Target, 50S ribosomal protein L7ae from Bacillaceae: MTQKQLNLLGLMQRAGRLTTGEELVVKSVQSGKAAAVVLAEDAGDAVKKKVTDKCRYYNVPVVQAGSREDLGAAVGKEMRVTLAILDEGFAKAFLKLSEGQESS

Starting binder, a 123-residue nanobody (VHH): QVQLQESGGGLVQAGSSLRLACAATGSTSNIYSMGWYRQAPGKQRGMVAIIKPFGITEYADSVKGRFTISRDNAKNTVYLQMNSLKPEDTATYYCHADVREYGIITGRSSDYWGQGTQVTVSS

Predicted complex (target, then binder):
Amino acid sequence: MTQKQLNLLGLMQRAGRLTTGEELVVKSVQSGKAAAVVLAEDAGDAVKKKVTDKCRYYNVPVVQAGSREDLGAAVGKEMRVTLAILDEGFAKAFLKLSEGQESS
Amino acid sequence: QVQLQESGGGLVQAGSSLRLACAATGSTSNIYSMGWYRQAPGKQRGMVAIIKPFGITEYADSVKGRFTISRDNAKNTVYLQMNSLKPEDTATYYCHADVREYGIITGRSSDYWGQGTQVTVSS
């Protein structure tokens, strides 16, 4: 995960536009509040499958980026597997930063 | 897998309009972006217009202001409205889909192409 992506997540957190916790993220997807979901690259297969299946069903973009430590740090926690972005403007900006990042 | 079917091509006079359609079938929930490319004889295939999530669009400079890409998510169909057509727009137009593994935006991408539809603009 790039420093620009981390900084943007921090801004989203300060603006109150992130939710975290697998159950809360899934609920935000089902209710239409999630504009996008961030999934840690080291997320376990079970969590990855559950989150991506819900996002595909509800047509919510998923970006897999960073470690659980990166996502945790962005929200002031030690580790987080997944975040939901609750604002379309922030989600669009994060998507653009993620597309410009080469994952090689 | 994703299958793409173009329609709406034809022979028209300069200054006329055409609307291309591309219907996607198959594993369409994994499509990240769709778009149109064109290739004239002896030329390389070039981007014309792309539509991405959140309504993000990209256009070749040569078509800006004249062409508009749009998407009907319910039909998994993208449209290219081509106005003020010029002879230089004559080409085979190909629908393209960028498909991402597991539907993850940063996942491995695969390109899918339609068969192409001919657009001929006479002066």

The site is a target strand around P61 to Q64, together with the helices carrying K48 and T52 and running from E88 to E99. The binder's CDR3 lies along the strand, while CDR2 and Y32 of CDR1 meet the later helix. Numbering is sequential along each chain, so it won't match antibody numbering schemes.

Nobody has measured binding here, and every structure and effect below is a computed prediction. Each mutant is built on the baseline, meaning the best design so far, and compared with it. All mutations are in the binder.

Carrying F54D, the binder is predicted to attach to the target much less firmly. F54 in CDR2 rests against the target's P61, E88, A91, K92 and L95, and with aspartate the model finds no reliable bound arrangement. A short, charged side chain probably can't cover that largely hydrophobic surface, and it brings a negative charge toward the target's E88. F54 stays.

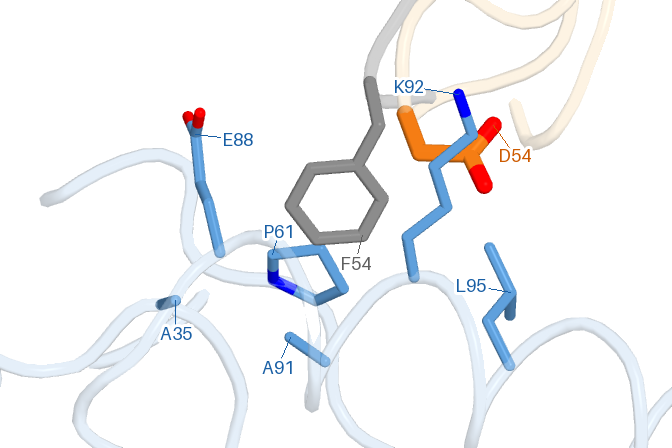
F54D, laid onto the baseline pose near target P61, E88, A91, K92 and L95, with the old side chain gray, the new one orange and target residues blue. Only one of the repeated predictions is pictured each time, with dashes for its possible hydrogen bonds; a bond that most other predictions lack is treated as absent in the text.

The I105Y variant shows much poorer predicted binding. I105 in CDR3 sits against the target's P61, V62, V63 and L95, and its backbone hydrogen-bonds to that of V62. The tyrosine mutant has no dependable pose. My guess is that the ring is too bulky to fit while the backbones stay paired, and the baseline keeps isoleucine.

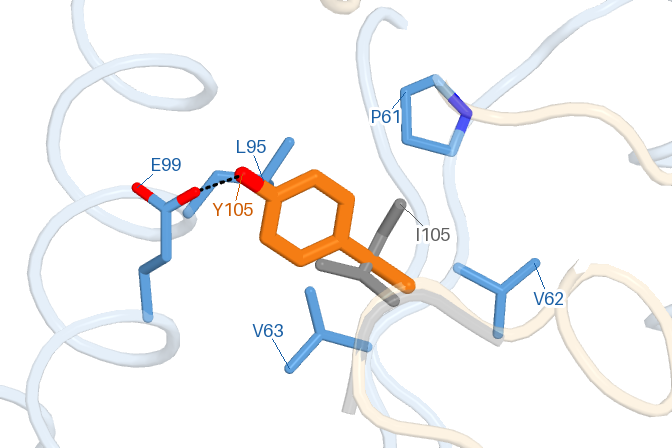
I105Y with target P61, V62, V63, L95 and E99.

Bottom line on I105L: poorer predicted binding. The loss is smaller than with tyrosine, but the pose is again uncertain, so I105 remains. Leucine matches isoleucine in size and hydrophobicity, which points to shape. Isoleucine branches at the beta carbon and favors an extended backbone, and that may suit its pairing with the target's V62.

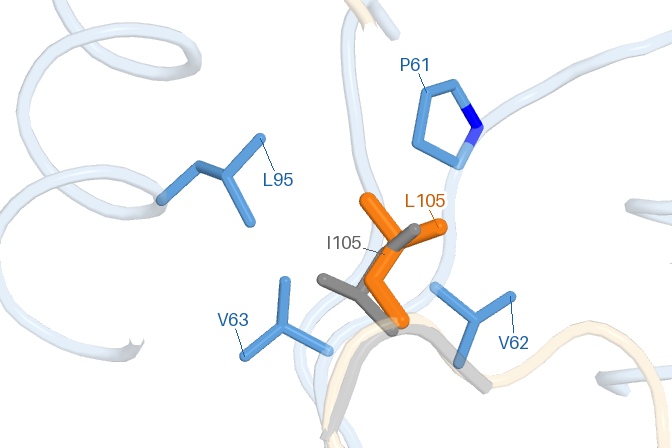
I105L with target P61, V62, V63 and L95.

With K52Y, the binder is expected to hold the target far less firmly. K52 in CDR2 leans on the target's E99 and forms a salt bridge with it. Tyrosine has no positive charge to offer, and the model can't place this mutant with confidence. The charge pair is the likely loss, and lysine is retained.

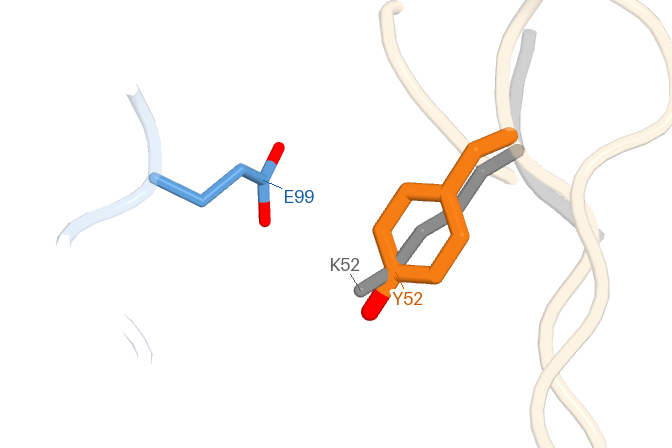
K52Y with target E99.

The Y102D variant shows better predicted binding. Y102 in CDR3 lies against the target's K48, whereas aspartate only grazes the target's K48, T52 and R56. With a lysine and an arginine nearby, a negative charge plausibly suits this spot better than a ring, even without a steady salt bridge. The binder's E58 also ends up near the target's E99, a like-charge pairing that doesn't cancel the gain. This mutant becomes the baseline.

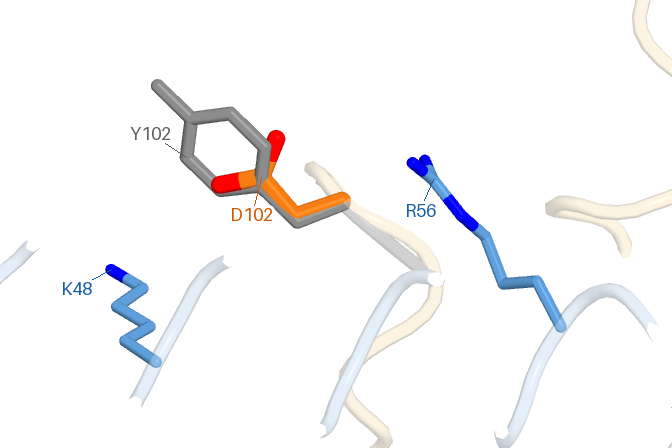
Y102D with target K48 and R56.

Bottom line on V99T: predicted binding essentially unaffected. Neither valine nor the similarly shaped threonine makes lasting contact with the target from this CDR3 position. A salt bridge does appear between the binder's D102 and the target's K48, but it brings no clear overall benefit, so V99T isn't carried forward.

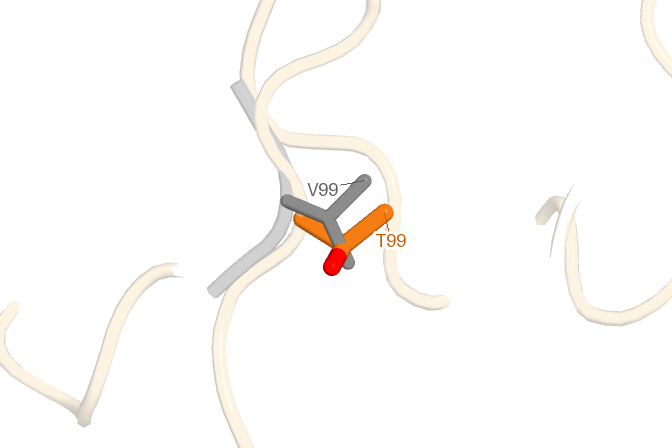
V99T, with no target residue close enough to be drawn.

Carrying K52P, the binder should attach much less firmly, according to the model. The lysine that pairs with the target's E99 is gone, and no convincing pose emerges. Proline may also distort CDR2, especially right before the binder's P53, but the missing charge is what it shares with tyrosine. K52 stays.

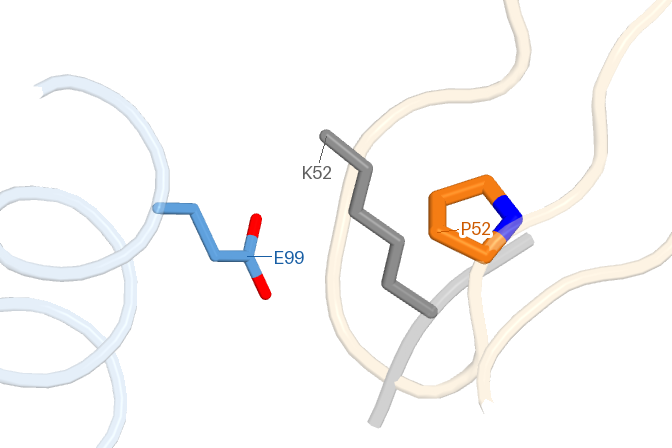
K52P with target E99.

The K52Y variant, now built on the Y102D baseline, again shows far poorer predicted binding. As before, a lysine bridged to the target's E99 gives way to a mutant without a trustworthy pose. The gain in CDR3 apparently can't make up for this loss in CDR2, and the baseline is unchanged.

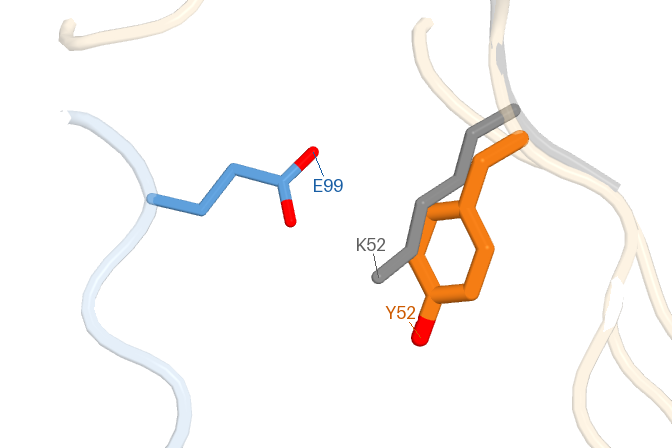
K52Y in the Y102D background, with target E99.

Bottom line on D102K: weaker predicted binding. Aspartate lightly brushes the target's K48, T52 and R56, while lysine brushes only T52 and R56. Reversing the charge presumably turns attraction to this basic patch into repulsion, which fits the earlier benefit of Y102D. Aspartate is kept.

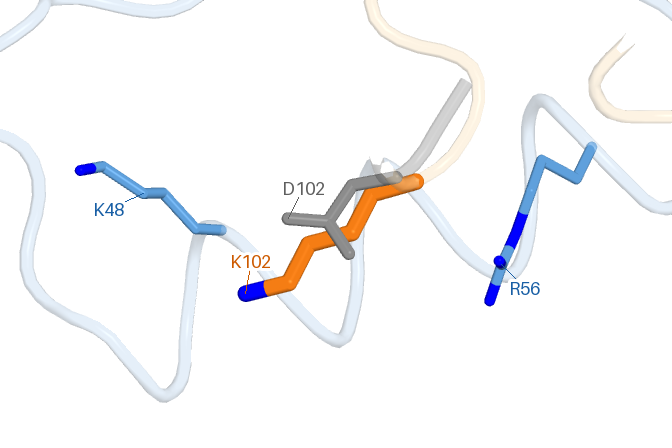
D102K with target K48 and R56.

With G103D, the binder is predicted to grip the target far less firmly. G103 in CDR3 makes only glancing contact with the target's R56 and V62, and the aspartate mutant can't be placed reliably. Having an arginine nearby is evidently not enough. The carboxylate may be pushed against the target's V62 and neighboring backbone carbonyls, though there is no pose to confirm that. Glycine remains.

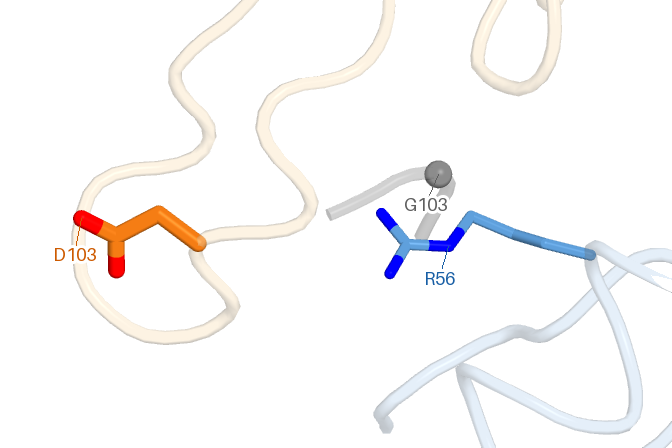
G103D, laid onto the baseline pose, with target R56.

The G103Y variant shows about the same predicted binding. Where glycine hardly reaches the target, tyrosine settles against the target's C55, R56, V60 and V62 and hydrogen-bonds to the backbone of C55 and V60. So there is room here, and aspartate's problem is more likely charge than size. The contacts don't explain why the extra packing earns nothing, and the baseline keeps G103.

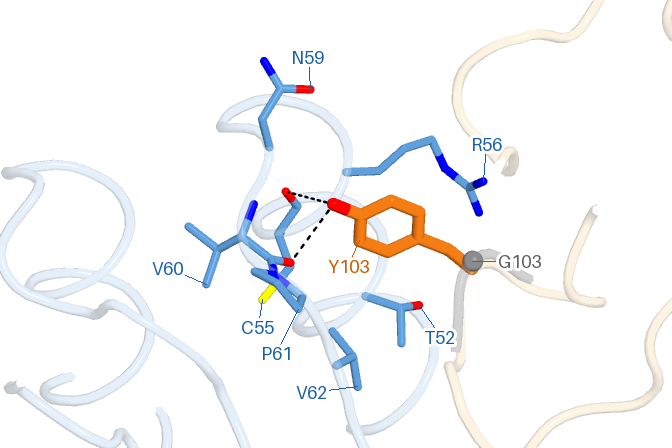
G103Y with target C55, R56, V60 and V62 among the surrounding residues.

Bottom line on S109R: greatly improved predicted binding. S109 in CDR3 has no persistent target contact, and arginine only skims the target's E102. Other contacts shift around the target's E99: the binder's R100 gains a hydrogen bond to its backbone, and the binder's I105 now rests against it. Meanwhile, the binder's K52 stops packing against E99 but keeps the salt bridge, and the binder's I56 loses touch with the target's K96.

Such a light direct contact doesn't account for so large a gain. The added positive charge may complement this acidic end of the target and help CDR3 settle against it. The baseline now carries both Y102D and S109R.

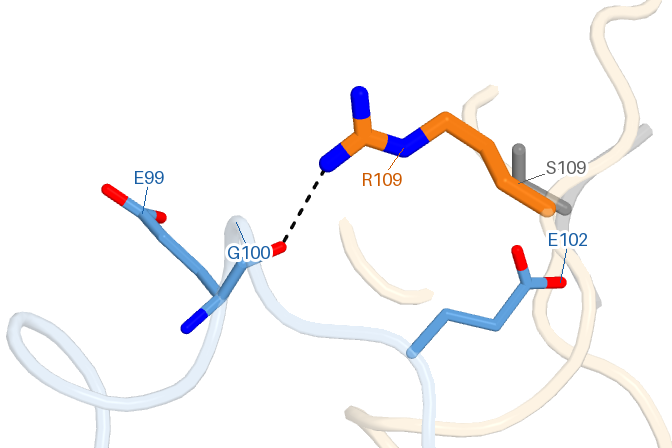
S109R with target E99, G100 and E102.

Carrying S29G, the binder is expected to attach less firmly. In the current baseline, S29 in CDR1 lies against the target's R56, and glycine leaves only a faint contact. Losing that small side chain, perhaps along with making the loop more flexible, could explain the drop. Serine stays.

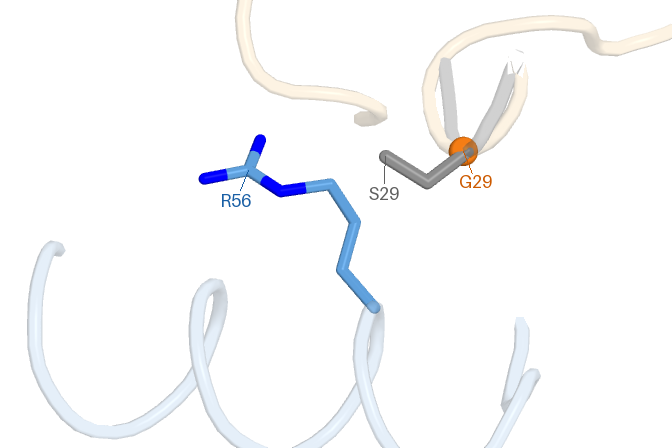
S29G with target R56.

The F54Y variant shows roughly unchanged predicted binding. F54 now covers the target's A35 as well as P61, E88, A91, K92 and L95. Tyrosine adds a hydrogen bond to the backbone of A35 but gives up A91 and L95, and the binder's P53 also comes off L95. It looks like an even trade of hydrophobic packing for a polar contact, and F54 is retained.

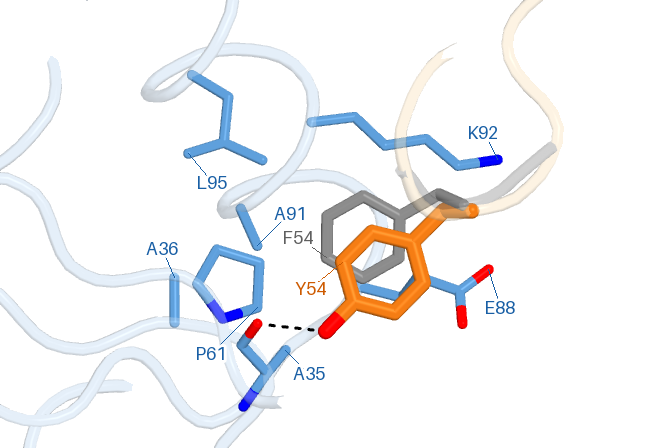
F54Y with target A35, P61, E88, A91, K92 and L95.

Bottom line on T106N: much poorer predicted binding. T106 in CDR3 hydrogen-bonds to the backbone of the target's Q64, pairs backbone to backbone with the target's S103, and nestles against the target's S98 and Q101. Asparagine keeps the hydrogen bonds and the Q101 contact but loses S98. The target's L95 also exchanges the binder's P53 for its I105. These changes look modest for such a drop, so threonine's branched shape may be helping to hold the loop in place. T106 stays.

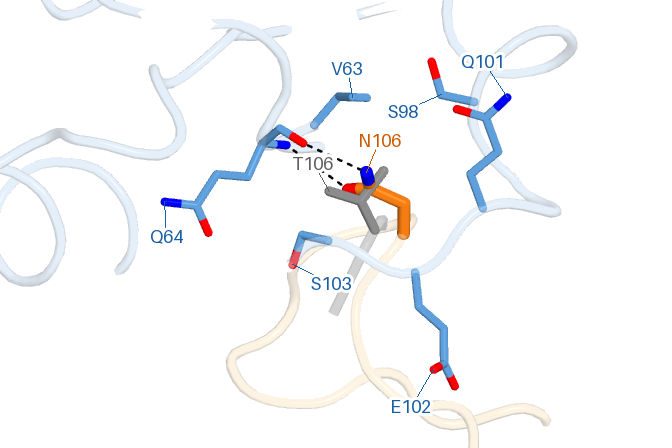
T106N with target Q64, S98, Q101 and S103 among the nearby residues.

With D102Y, which restores the starting residue, the binder is predicted to attach far less firmly. In this baseline, D102 has a salt bridge to the target's K48 and a hydrogen bond from its own backbone to the target's R56. Tyrosine keeps the hydrogen bond but merely rests against K48.

Further along CDR3, R100 loses its bond to the target's E99 backbone, I105 leaves the target's P61, and T106 leaves the target's Q101, although I56 in CDR2 regains the target's K96. The salt bridge seems to help seat the whole of CDR3, and S109R doesn't make it dispensable. D102 is kept.

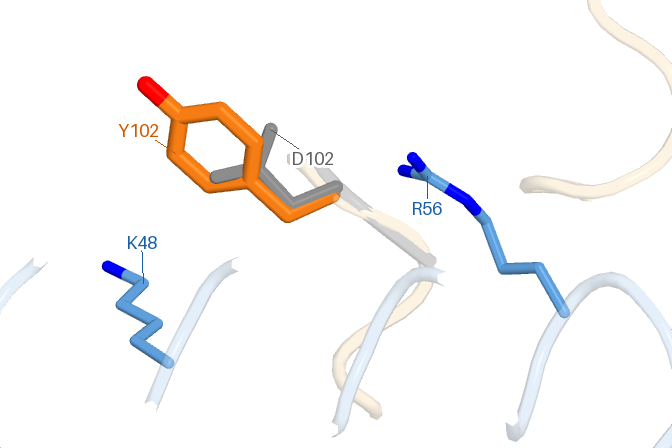
D102Y with target K48 and R56.

The F54W variant shows much poorer predicted binding. Tryptophan touches the same target residues as phenylalanine, namely A35, P61, E88, A91, K92 and L95, and the only contact lost is between the binder's S29 and the target's R56. That hardly explains the size of the effect. Since tyrosine is tolerated, the larger double ring may be nudging the binder out of its preferred position. The baseline keeps F54.

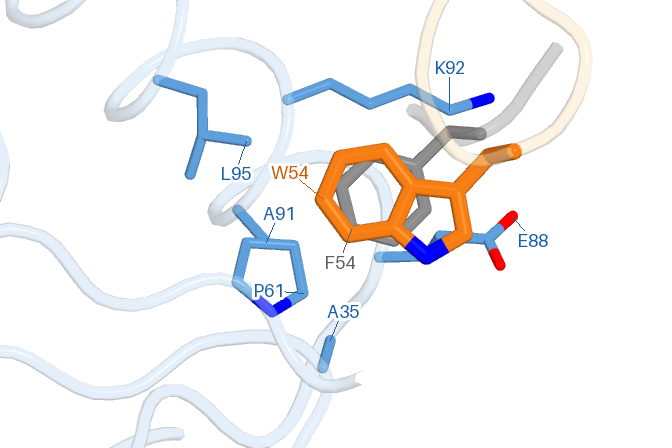
F54W with target A35, P61, E88, A91, K92 and L95.

The best design overall is the starting nanobody with Y102D and S109R. It has a confidently modelled interface and is predicted to bind far better than the start.

Final sequence: QVQLQESGGGLVQAGSSLRLACAATGSTSNIYSMGWYRQAPGKQRGMVAIIKPFGITEYADSVKGRFTISRDNAKNTVYLQMNSLKPEDTATYYCHADVREDGIITGRRSDYWGQGTQVTVSS

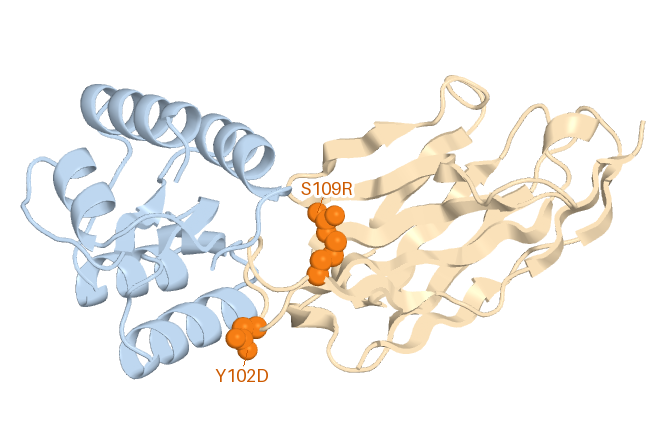
The whole final complex, with the target pale blue, the binder pale orange and the Y102D and S109R side chains as orange spheres.

For this target, the predictions favor a hydrophobic center with matched charges on either side. In the center, they want a single aromatic ring at binder position 54, either phenylalanine or tyrosine, over the target's P61 and K92. They also favor isoleucine at 105 and threonine at 106, both beta-branched, along the target's V62 to Q64 strand. On the acidic side, the binder does best with lysine at 52 facing the target's E99 and arginine at 109 near the target's E102. On the basic side, it wants aspartate at 102 facing the target's K48, with serine at 29 against the target's R56.

Binder position 99 tolerates threonine and position 103 tolerates tyrosine, with no predicted gain from either. The changes to avoid are aspartate or tryptophan at 54, leucine or tyrosine at 105, asparagine at 106, tyrosine or proline at 52, lysine or tyrosine at 102, aspartate at 103 and glycine at 29. In these models, the gains come from placing complementary charge near the target's charged patches while leaving the central fit alone.